# Reading an antibody interface on a Listeria MucBP protein

The target was a sequence from a MucBP domain-containing protein of Listeria monocytogenes: DSDATVTYVYEKADGAPVTVKYVDVDGNELATSDTLNGKIDATYQTTAKSLSGWAVKTTPTNATGVFTNANQTVTYVYEKADGAPVTVKYVDADGNELATPDT

The starting binder was an antibody Fv with heavy and light variable domains: VH: EVQLVQSGAEVKKPGESLKISCKGSGYDFTLHWIGWVRQMPGKGLEWMGMIIPGNGVTRYSPSFQGQVTISADKSITTAYLQWSSLKASDTAMYYCARLVYEDDVPFYDPWGQGTLVTVSS VL: DIVMTQTPLSSPVTLGQPASISCRSSQSLVVDNGNNALSWLQQRPGQPPRLLIYKASTRASGVPDRFSGSGAGTDFTLKISRVEAEDVGVYYCMQLLSTPFTFGGGTKVEIK

Predicted complex (target, then binder):
Amino acid sequence: DSDATVTYVYEKADGAPVTVKYVDVDGNELATSDTLNGKIDATYQTTAKSLSGWAVKTTPTNATGVFTNANQTVTYVYEKADGAPVTVKYVDADGNELATPDT
Amino acid sequence: EVQLVQSGAEVKKPGESLKISCKGSGYDFTLHWIGWVRQMPGKGLEWMGMIIPGNGVTRYSPSFQGQVTISADKSITTAYLQWSSLKASDTAMYYCARLVYEDDVPFYDPWGQGTLVTVSS
Amino acid sequence: DIVMTQTPLSSPVTLGQPASISCRSSQSLVVDNGNNALSWLQQRPGQPPRLLIYKASTRASGVPDRFSGSGAGTDFTLKISRVEAEDVGVYYCMQLLSTPFTFGGGTKVEIK
Repeated sequence: DSDATVTYVYEKADGAPVTVKYVDVDGNELATSDTLNGKIDATYQTTAKSLSGWAVKTTPTNATGVFTNANQTVTYVYEKADGAPVTVKYVDADGNELATPDT
Repeated sequence: EVQLVQSGAEVKKPGESLKISCKGSGYDFTLHWIGWVRQMPGKGLEWMGMIIPGNGVTRYSPSFQGQVTISADKSITTAYLQWSSLKASDTAMYYCARLVYEDDVPFYDPWGQGTLVTVSS
Repeated sequence: DIVMTQTPLSSPVTLGQPASISCRSSQSLVVDNGNNALSWLQQRPGQPPRLLIYKASTRASGVPDRFSGSGAGTDFTLKISRVEAEDVGVYYCMQLLSTPFTFGGGTKVEIK
């Protein structure tokens, strides 16, 4: 038999990460960025974070998409929410609430 | 309530063009993929492709790339599946479905009611 | 492309008895957080597909608890603990790990 068949089974490669940023209108970071990972051609979806005292100004057009071999950045832009009350919490060293906060 | 409502059944001849629709309501239409699935008479389900209406990004199954066009009009919250020249083998039920996520896992919910396309001489 | 293999092709069942449907994928469906991108769909005669199970084992809203999904990685099972007349139809597994998304060939559940 002069011929031999070699069969290769391929899995999808890991895609490049998608970084999700949460910033104010000046680009200042309001919350820690998230990193999403997935196989090439897998889908991703992001959501805005609820940030007390802030409202989403701009939802990015790439908030949903697919992983590719290229890095991607999804940026949510926030603006201060008018008239939002400020809650003051008092906590002990372990994070337990000590008193009813002023509102 | 989230709903996908598809256009009505079509009877066409080979060579004719056709555009069927899927109208979404009850959610932010621009942020969710809408997928299209074919079911030929008596056969299983076949994923055709999908679109993100907000920016028009599409993905096609290799089996359907170049055979159909998937599009959307976000101003009327409607996705479309379109043929430039129908063939008898396009006779099938066509479903749309919305891609959603929980714990970073996508799944289709809800599904449209289906559009029957019949192509015959 | 991820190949999805469903067995059996047909499952005739006596009313009130259990049914079990197997789905195998050609590669793991596990995403980074350990969940599985595997859904089960029901299609009753003349009706559109309906989501039953997502994330391999989570029942969709409104799905009776006689439906359960299990498995991980490449091997998945849908069980119906007590088949009722309304459960007649075709059941599909579907992977959503990566595009193109793919379905199993379907399992017809019918009353014998």

The site centred on two stretches of target strand, Asp41 to Gln45 and Thr64 to Phe67, with Lys12, Thr59 and Thr61 in nearby loops. The heavy chain initially covered target Thr43 and Thr64, while the light chain's CDR-L3 loop met target Lys12 and Asp41.

Binder residues are labelled heavy or light, and numbering is sequential along each chain. All structures and binding effects here were computed, not measured.

## 1. Heavy Trp33 to Pro

The design containing heavy Trp33 to Pro was predicted to bind far more tightly than the start. In CDR-H1, tryptophan had spanned target Thr43, Thr64, Gly65 and Val66, whereas proline touched only Thr64. Heavy Met50, Ile52 and Asn55 gained packing, so removing the bulky ring may have let these neighbours settle closer. This design became the reference, the best so far and the basis for further edits.

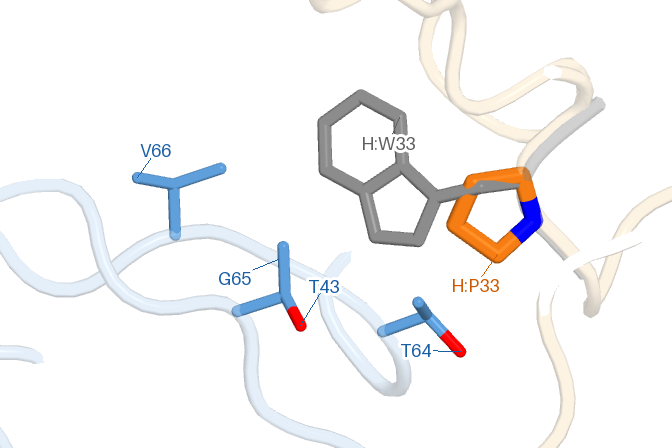
Heavy Trp33 to Pro, with the old side chain gray, the new one orange, and target Thr43, Thr64, Gly65 and Val66 blue. Here and below, any dashes link polar atoms that lie close in one sampled model; only those that persist from model to model count as bonds in the text.

## 2. Heavy Tyr101 to Phe, light Thr99 to Leu

Built from the reference, the variant with heavy Tyr101 to Phe and light Thr99 to Leu was the stronger predicted binder. The CDR-H3 ring lost its hydrogen bond to target Thr43 but extended its packing to Thr64. Light Leu99 kept the backbone bonds to target Lys12 and Asp41, trading a side-chain hydrogen bond for contact with Val66. Either gain in nonpolar contact could have helped, and both edits entered the new reference.

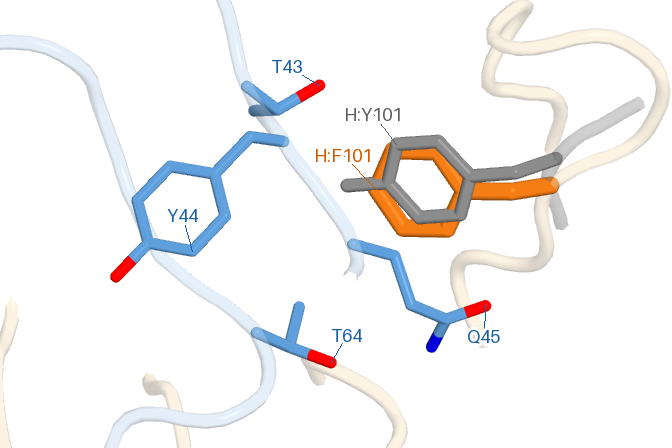
Heavy Tyr101 to Phe beside target Thr43, Tyr44, Gln45 and Thr64.

## 3. Heavy Gly54 to His

Against the reference, heavy Gly54 to His was predicted to make a poorer binder. This CDR-H2 glycine had only grazed target Thr61, while histidine rested against Thr59 and Thr61. The added contacts did not explain the decline, though the loop may need glycine's backbone freedom.

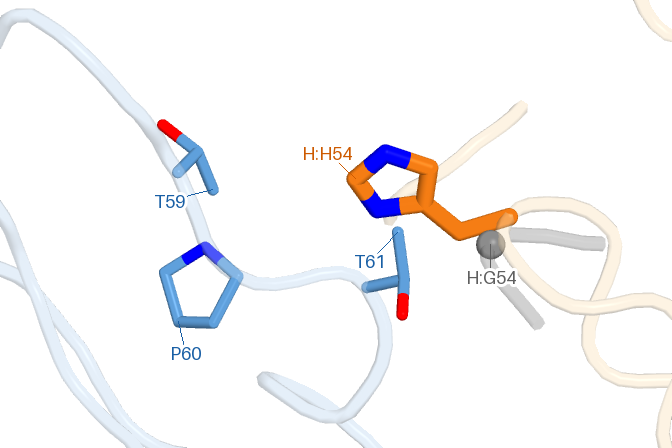
Heavy Gly54 to His near target Thr59, Pro60 and Thr61.

## 4. Heavy Leu31 to Phe, light Asp32 to Glu, light Ser98 to Asp

Three edits came together: heavy Leu31 to Phe, light Asp32 to Glu and light Ser98 to Asp. The computed outcome was a steep decline in binding. Heavy Phe31 added packing against target Gln45 and Ala63, light Glu32 stayed peripheral, and light Asp98 formed a salt bridge with target Lys12. However, light Leu99 lost its backbone bond to target Asp41, which may have outweighed those gains.

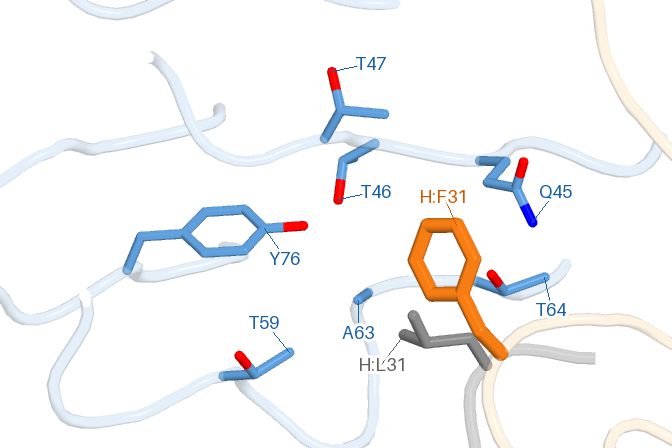
Heavy Leu31 to Phe among target residues including Gln45, Ala63 and Thr64.

## 5. Light Ser98 to Asp

For light Ser98 to Asp alone, the prediction was a large loss of affinity. Serine had sat lightly against target Lys12, Ile40 and Asp41. Aspartate again paired with target Lys12, but light Leu99 lost its backbone bond to target Asp41 and its contact with Val66. An acid so near target Asp41 probably disturbed CDR-L3, at a cost the salt bridge could not repay.

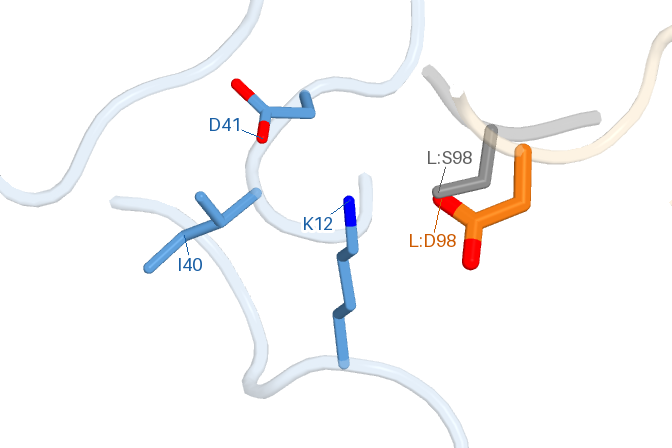
Light Ser98 to Asp beside target Lys12, Ile40 and Asp41.

## 6. Heavy His32 to Asn, heavy Arg59 to Met

The sequence containing heavy His32 to Asn and heavy Arg59 to Met bound more loosely in the model. Heavy position 32 still skimmed target Gln45, and methionine lay against target Val66 as arginine had. The contacts offered no explanation, although removing a positive charge near target Asp41 may have mattered.

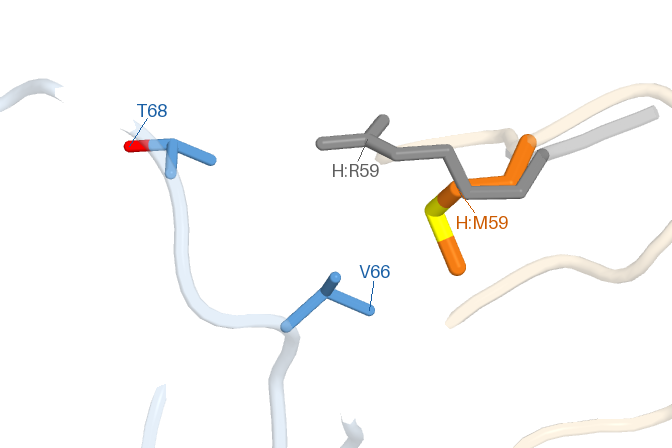
Heavy Arg59 to Met near target Val66 and Thr68.

## 7. Light Leu99 to Asp

The light Leu99 to Asp variant was a much weaker predicted binder than the reference. Its backbone bonds survived, but leucine's packing against target Asp41 and Val66 disappeared. The new carboxylate sat close to that of target Asp41, suggesting charge repulsion on top of the lost nonpolar contact.

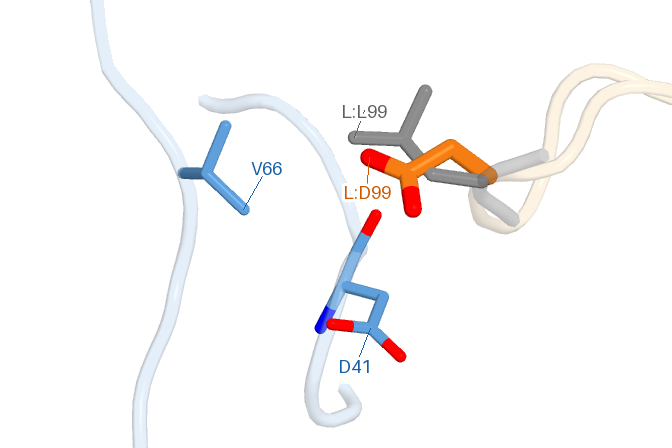
Light Leu99 to Asp beside target Asp41 and Val66.

## 8. Heavy Arg59 to Ser, light Asp32 to Glu, light Phe101 to Trp

Together, heavy Arg59 to Ser, light Asp32 to Glu and light Phe101 to Trp were predicted to leave a poorer binder. The short serine scarcely reached target Val66, and light Glu32 made no lasting contact. Light Trp101 pressed against target Thr43, which phenylalanine had only brushed, while heavy Leu31 lost its backbone bond to target Gln45. No single edit could be blamed.

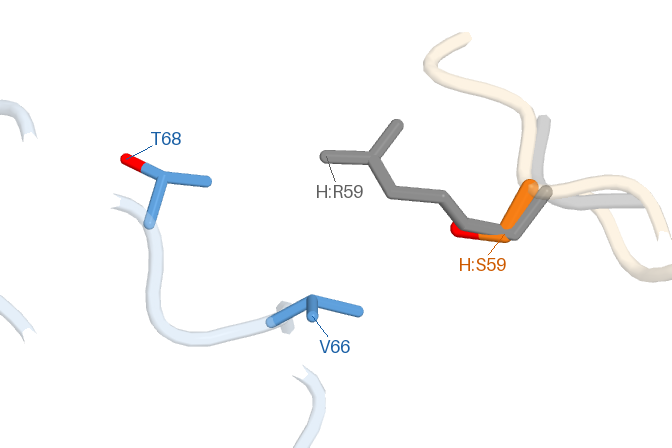
Heavy Arg59 to Ser near target Val66 and Thr68.

## 9. Heavy Ile52 to His

One edit was made, heavy Ile52 to His, and predicted binding declined. Isoleucine had covered target Thr64 and Gly65, whereas histidine hydrogen-bonded to the backbone of Thr61. The binder shifted, gaining CDR-H3 contacts but losing the backbone bonds of heavy Leu31. Uncovering that strand, with only proline at heavy position 33 beside it, may have been the cost.

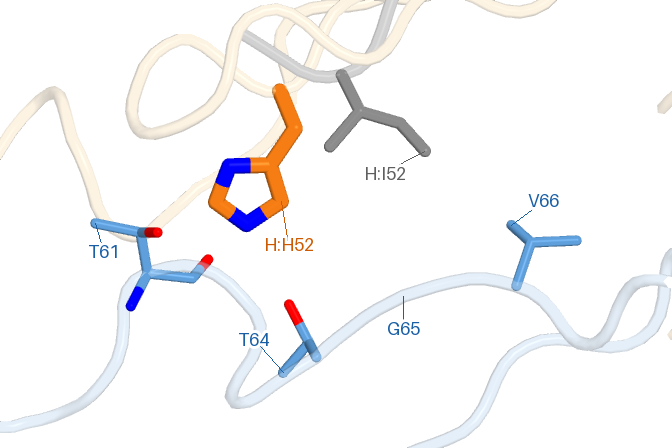
Heavy Ile52 to His beside target Thr61, Thr64, Gly65 and Val66.

## 10. Heavy Gly54 to Arg, heavy Leu99 to Ala, light Phe101 to Tyr

For heavy Gly54 to Arg, heavy Leu99 to Ala and light Phe101 to Tyr, the prediction was a loss of affinity. Arginine bonded to the backbone of target Thr59 and Pro60, tyrosine bonded to target Thr43, and alanine gave up a faint contact there. The binder moved, and heavy Phe101 came off target Thr64. The new hydrogen bonds apparently did not compensate for the altered fit.

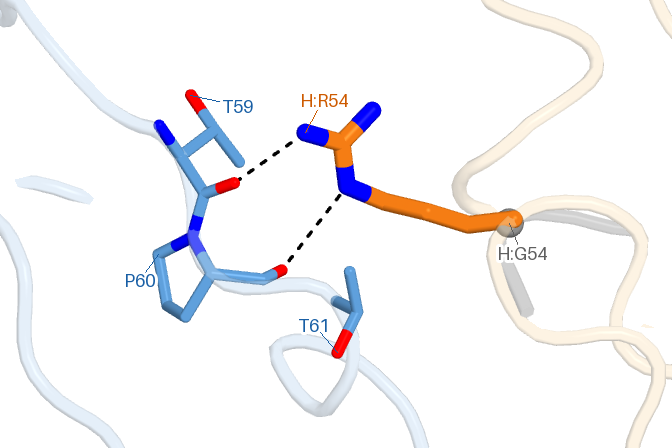
Heavy Gly54 to Arg near target Thr59, Pro60 and Thr61, with the old binder laid onto the new pose.

## 11. Heavy Asn55 to Ser

The sequence containing heavy Asn55 to Ser was predicted to bind about as tightly as the reference. Asparagine had leaned on target Thr61, which the shorter serine hardly reached, so that contact seemed to contribute little. The edit was not kept.

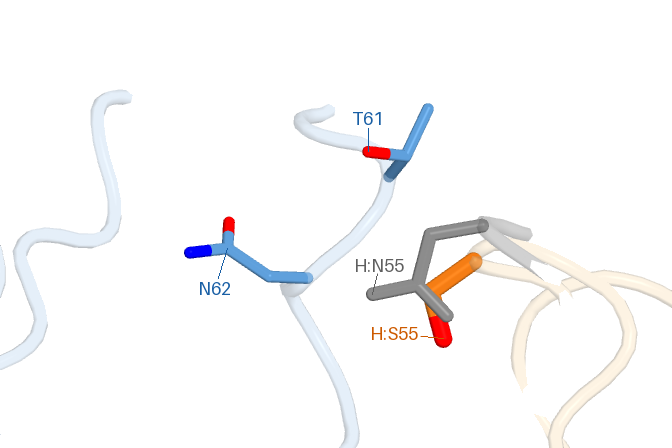
Heavy Asn55 to Ser beside target Thr61 and Asn62.

## 12. Heavy Leu31 to Lys, heavy Ile52 to Asn, light Asp32 to Phe

The variant combining heavy Leu31 to Lys, heavy Ile52 to Asn and light Asp32 to Phe was a weaker binder in the model. Heavy Lys31 lacked the earlier backbone bonds to target Gln45 and Thr64. Heavy Asn52 exchanged packing on target Thr64 and Gly65 for a bond to the Thr64 backbone, and light Phe32 found no stable partner. A looser hold around target Thr64 was a plausible cause.

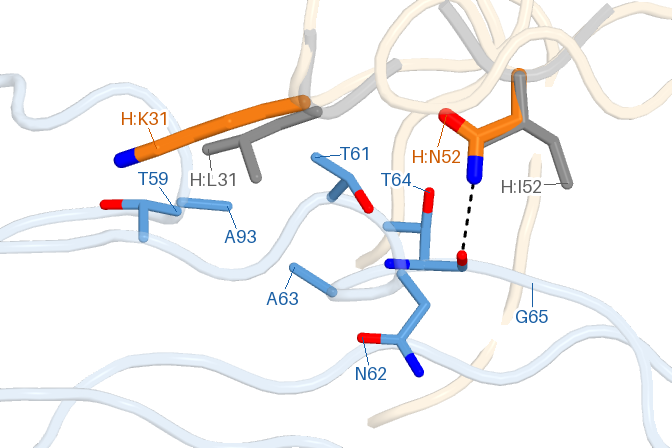
Heavy Leu31 to Lys and Ile52 to Asn near target residues including Thr59, Thr64 and Gly65.

## 13. Light Gln27 to Val, light Leu99 to Asp

Against the reference, light Gln27 to Val with light Leu99 to Asp was predicted to give a far poorer binder. Valine could not replace glutamine's hydrogen bond to the backbone of target Tyr10. The binder changed position, and light Asp99 left target Lys12, Asp41 and Val66 altogether. Design 7 suggested that the aspartate could account for much of the damage.

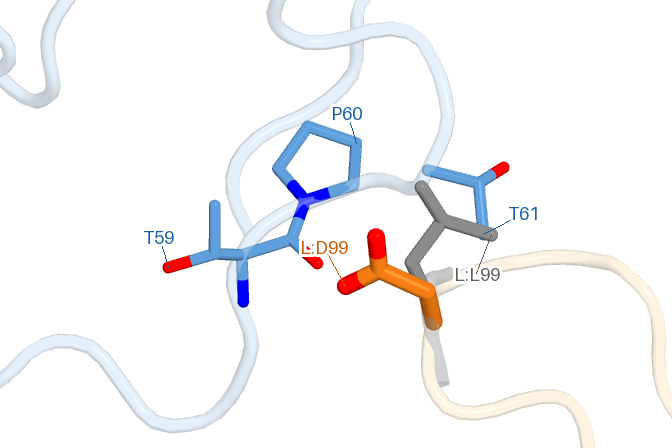
Light Leu99 to Asp with target Thr59, Pro60 and Thr61, the old binder overlaid on the new pose.

## 14. Heavy Leu31 to Asn, light Ser98 to Glu, light Leu99 to Thr

The edits were heavy Leu31 to Asn, light Ser98 to Glu and light Leu99 to Thr, and computed binding declined. Asparagine added a hydrogen bond to target Thr64, and glutamate lay against target Lys12. Threonine regained its bond to the target Asp41 backbone but lacked leucine's packing. Lost nonpolar contact or another acid in CDR-L3 could have been responsible.

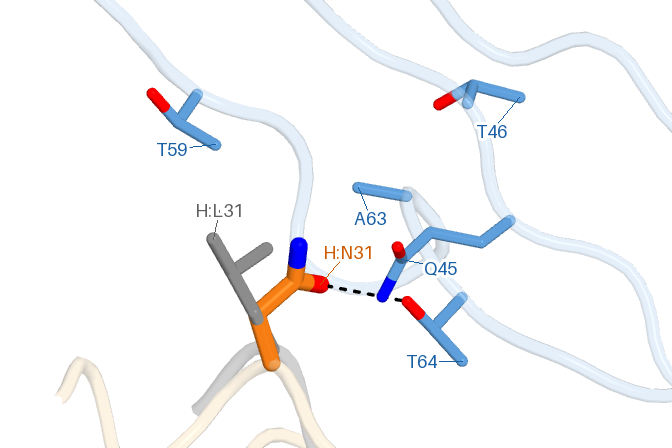
Heavy Leu31 to Asn among target residues including Gln45, Ala63 and Thr64.

## 15. Heavy Ile52 to Asn, Gly54 to Lys and Asn55 to Tyr

For heavy Ile52 to Asn, Gly54 to Lys and Asn55 to Tyr, the predicted loss of affinity was large. The original CDR-H2 residues had lain along target Thr61, Thr64 and Gly65. The variant could not be placed reliably on the target, leaving no new contacts to interpret.

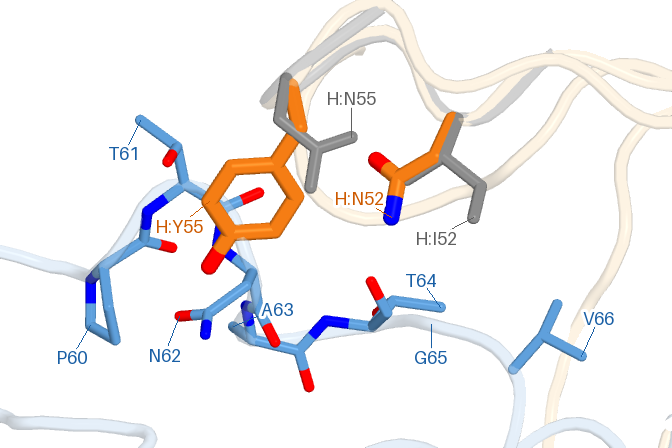
Heavy Ile52 to Asn and Asn55 to Tyr near target Pro60 through Val66, with the variant laid onto the reference pose.

## 16. Heavy Leu31 to Gly, light Leu99 to Val

The sequence containing heavy Leu31 to Gly and light Leu99 to Val was expected to bind more loosely. Glycine preserved the backbone bonds to target Gln45 and Thr64. Valine held on to target Asp41 but lost Val66 and the bond to Lys12. Its shorter reach may have mattered, though glycine's flexibility could also have contributed.

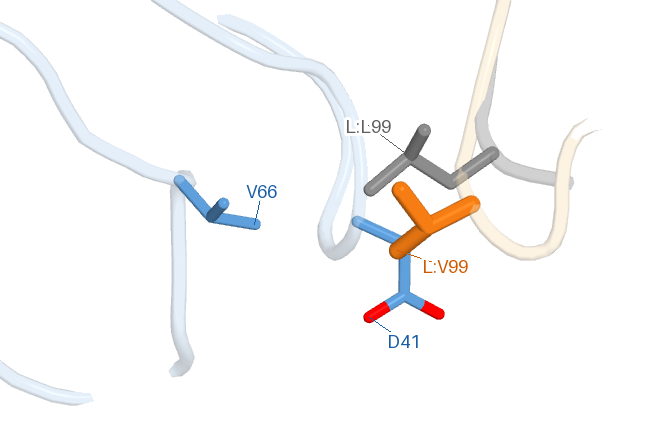
Light Leu99 to Val beside target Asp41 and Val66.

## 17. Heavy Pro33 to Trp, heavy Ile52 to Asn, light Asp32 to Phe

Built from the reference, the variant with heavy Pro33 to Trp, heavy Ile52 to Asn and light Asp32 to Phe was the stronger predicted binder. Tryptophan covered target Gly65 and bonded to the Thr64 backbone, asparagine bonded to the target Thr61 backbone, and phenylalanine made no consistent contact. Heavy Leu31 lost its backbone bonds, while heavy Asp104 and Pro106 engaged target Gln45 and Thr43, respectively.

Read alongside designs 1 and 12, this suggested that heavy positions 33 and 52 were coupled, with tryptophan fitting better beside asparagine than isoleucine. No design isolated that pairing. All three edits passed into the new reference.

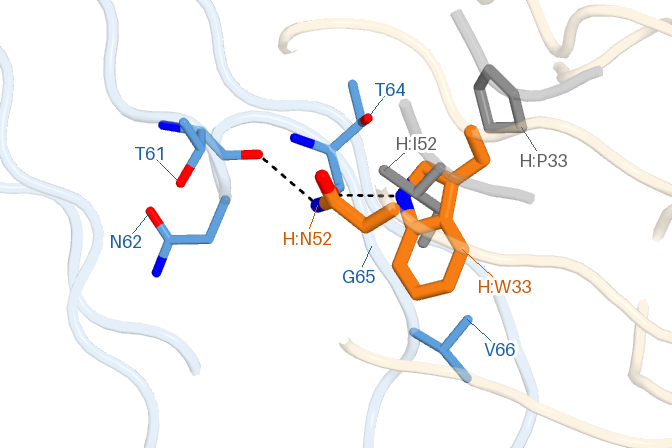
Heavy Ile52 to Asn and Pro33 to Trp beside target Thr61, Asn62, Thr64, Gly65 and Val66.

## 18. Heavy Leu31 to Asn, His32 to Tyr and Asp104 to Tyr

Against this reference, heavy Leu31 to Asn, His32 to Tyr and Asp104 to Tyr were predicted to leave binding about unchanged. Heavy Asn31 eased away from target Thr59, and heavy position 32 remained out of steady contact. Heavy Tyr104 kept the backbone bond to target Gln45 and added packing there. Small gains and losses may have cancelled, and the reference stood.

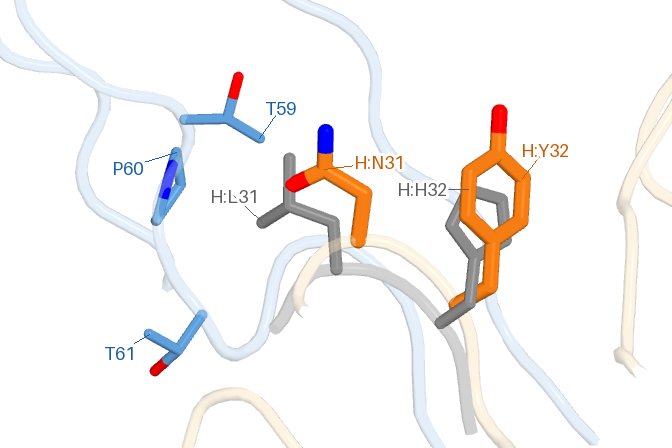
Heavy Leu31 to Asn and His32 to Tyr near target Thr59, Pro60 and Thr61.

## What this target wanted

Design 17 was the best overall, with far better predicted binding than the start: VH: EVQLVQSGAEVKKPGESLKISCKGSGYDFTLHWIGWVRQMPGKGLEWMGMINPGNGVTRYSPSFQGQVTISADKSITTAYLQWSSLKASDTAMYYCARLVFEDDVPFYDPWGQGTLVTVSS VL: DIVMTQTPLSSPVTLGQPASISCRSSQSLVVFNGNNALSWLQQRPGQPPRLLIYKASTRASGVPDRFSGSGAGTDFTLKISRVEAEDVGVYYCMQLLSLPFTFGGGTKVEIK

It differed from the start by heavy Ile52 to Asn, heavy Tyr101 to Phe, light Asp32 to Phe and light Thr99 to Leu, and its interface was modelled with confidence.

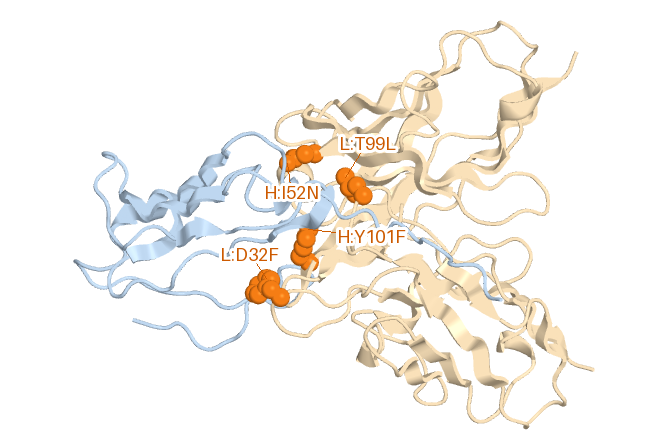
The whole final complex, with the target pale blue, the binder pale orange and side chains that differ from the start as orange spheres.

The predictions favored nonpolar packing across the target strands, secured by backbone hydrogen bonds. Light position 99 did best with leucine, which reached target Val66 while its backbone held Lys12 and Asp41. The rings of heavy Phe101, heavy Pro106 and light Phe101 gathered around target Thr43. Heavy Arg59 supplied a positive partner for target Asp41, and heavy position 104 held target Gln45 through its backbone.

Heavy positions 33 and 52 appeared best chosen together, with one hydrophobic side chain covering target Gly65: isoleucine beside proline or, in the best design, tryptophan beside asparagine. Heavy position 55 tolerated serine, and light position 32 showed no clear role.

The predictions argued most strongly against aspartate at light positions 98 and 99, near target Asp41. They also favored keeping heavy Gly54 and, less certainly, heavy Arg59. An added salt bridge or hydrogen bond was no guarantee of better predicted binding, especially when existing packing or backbone pairing was lost with it.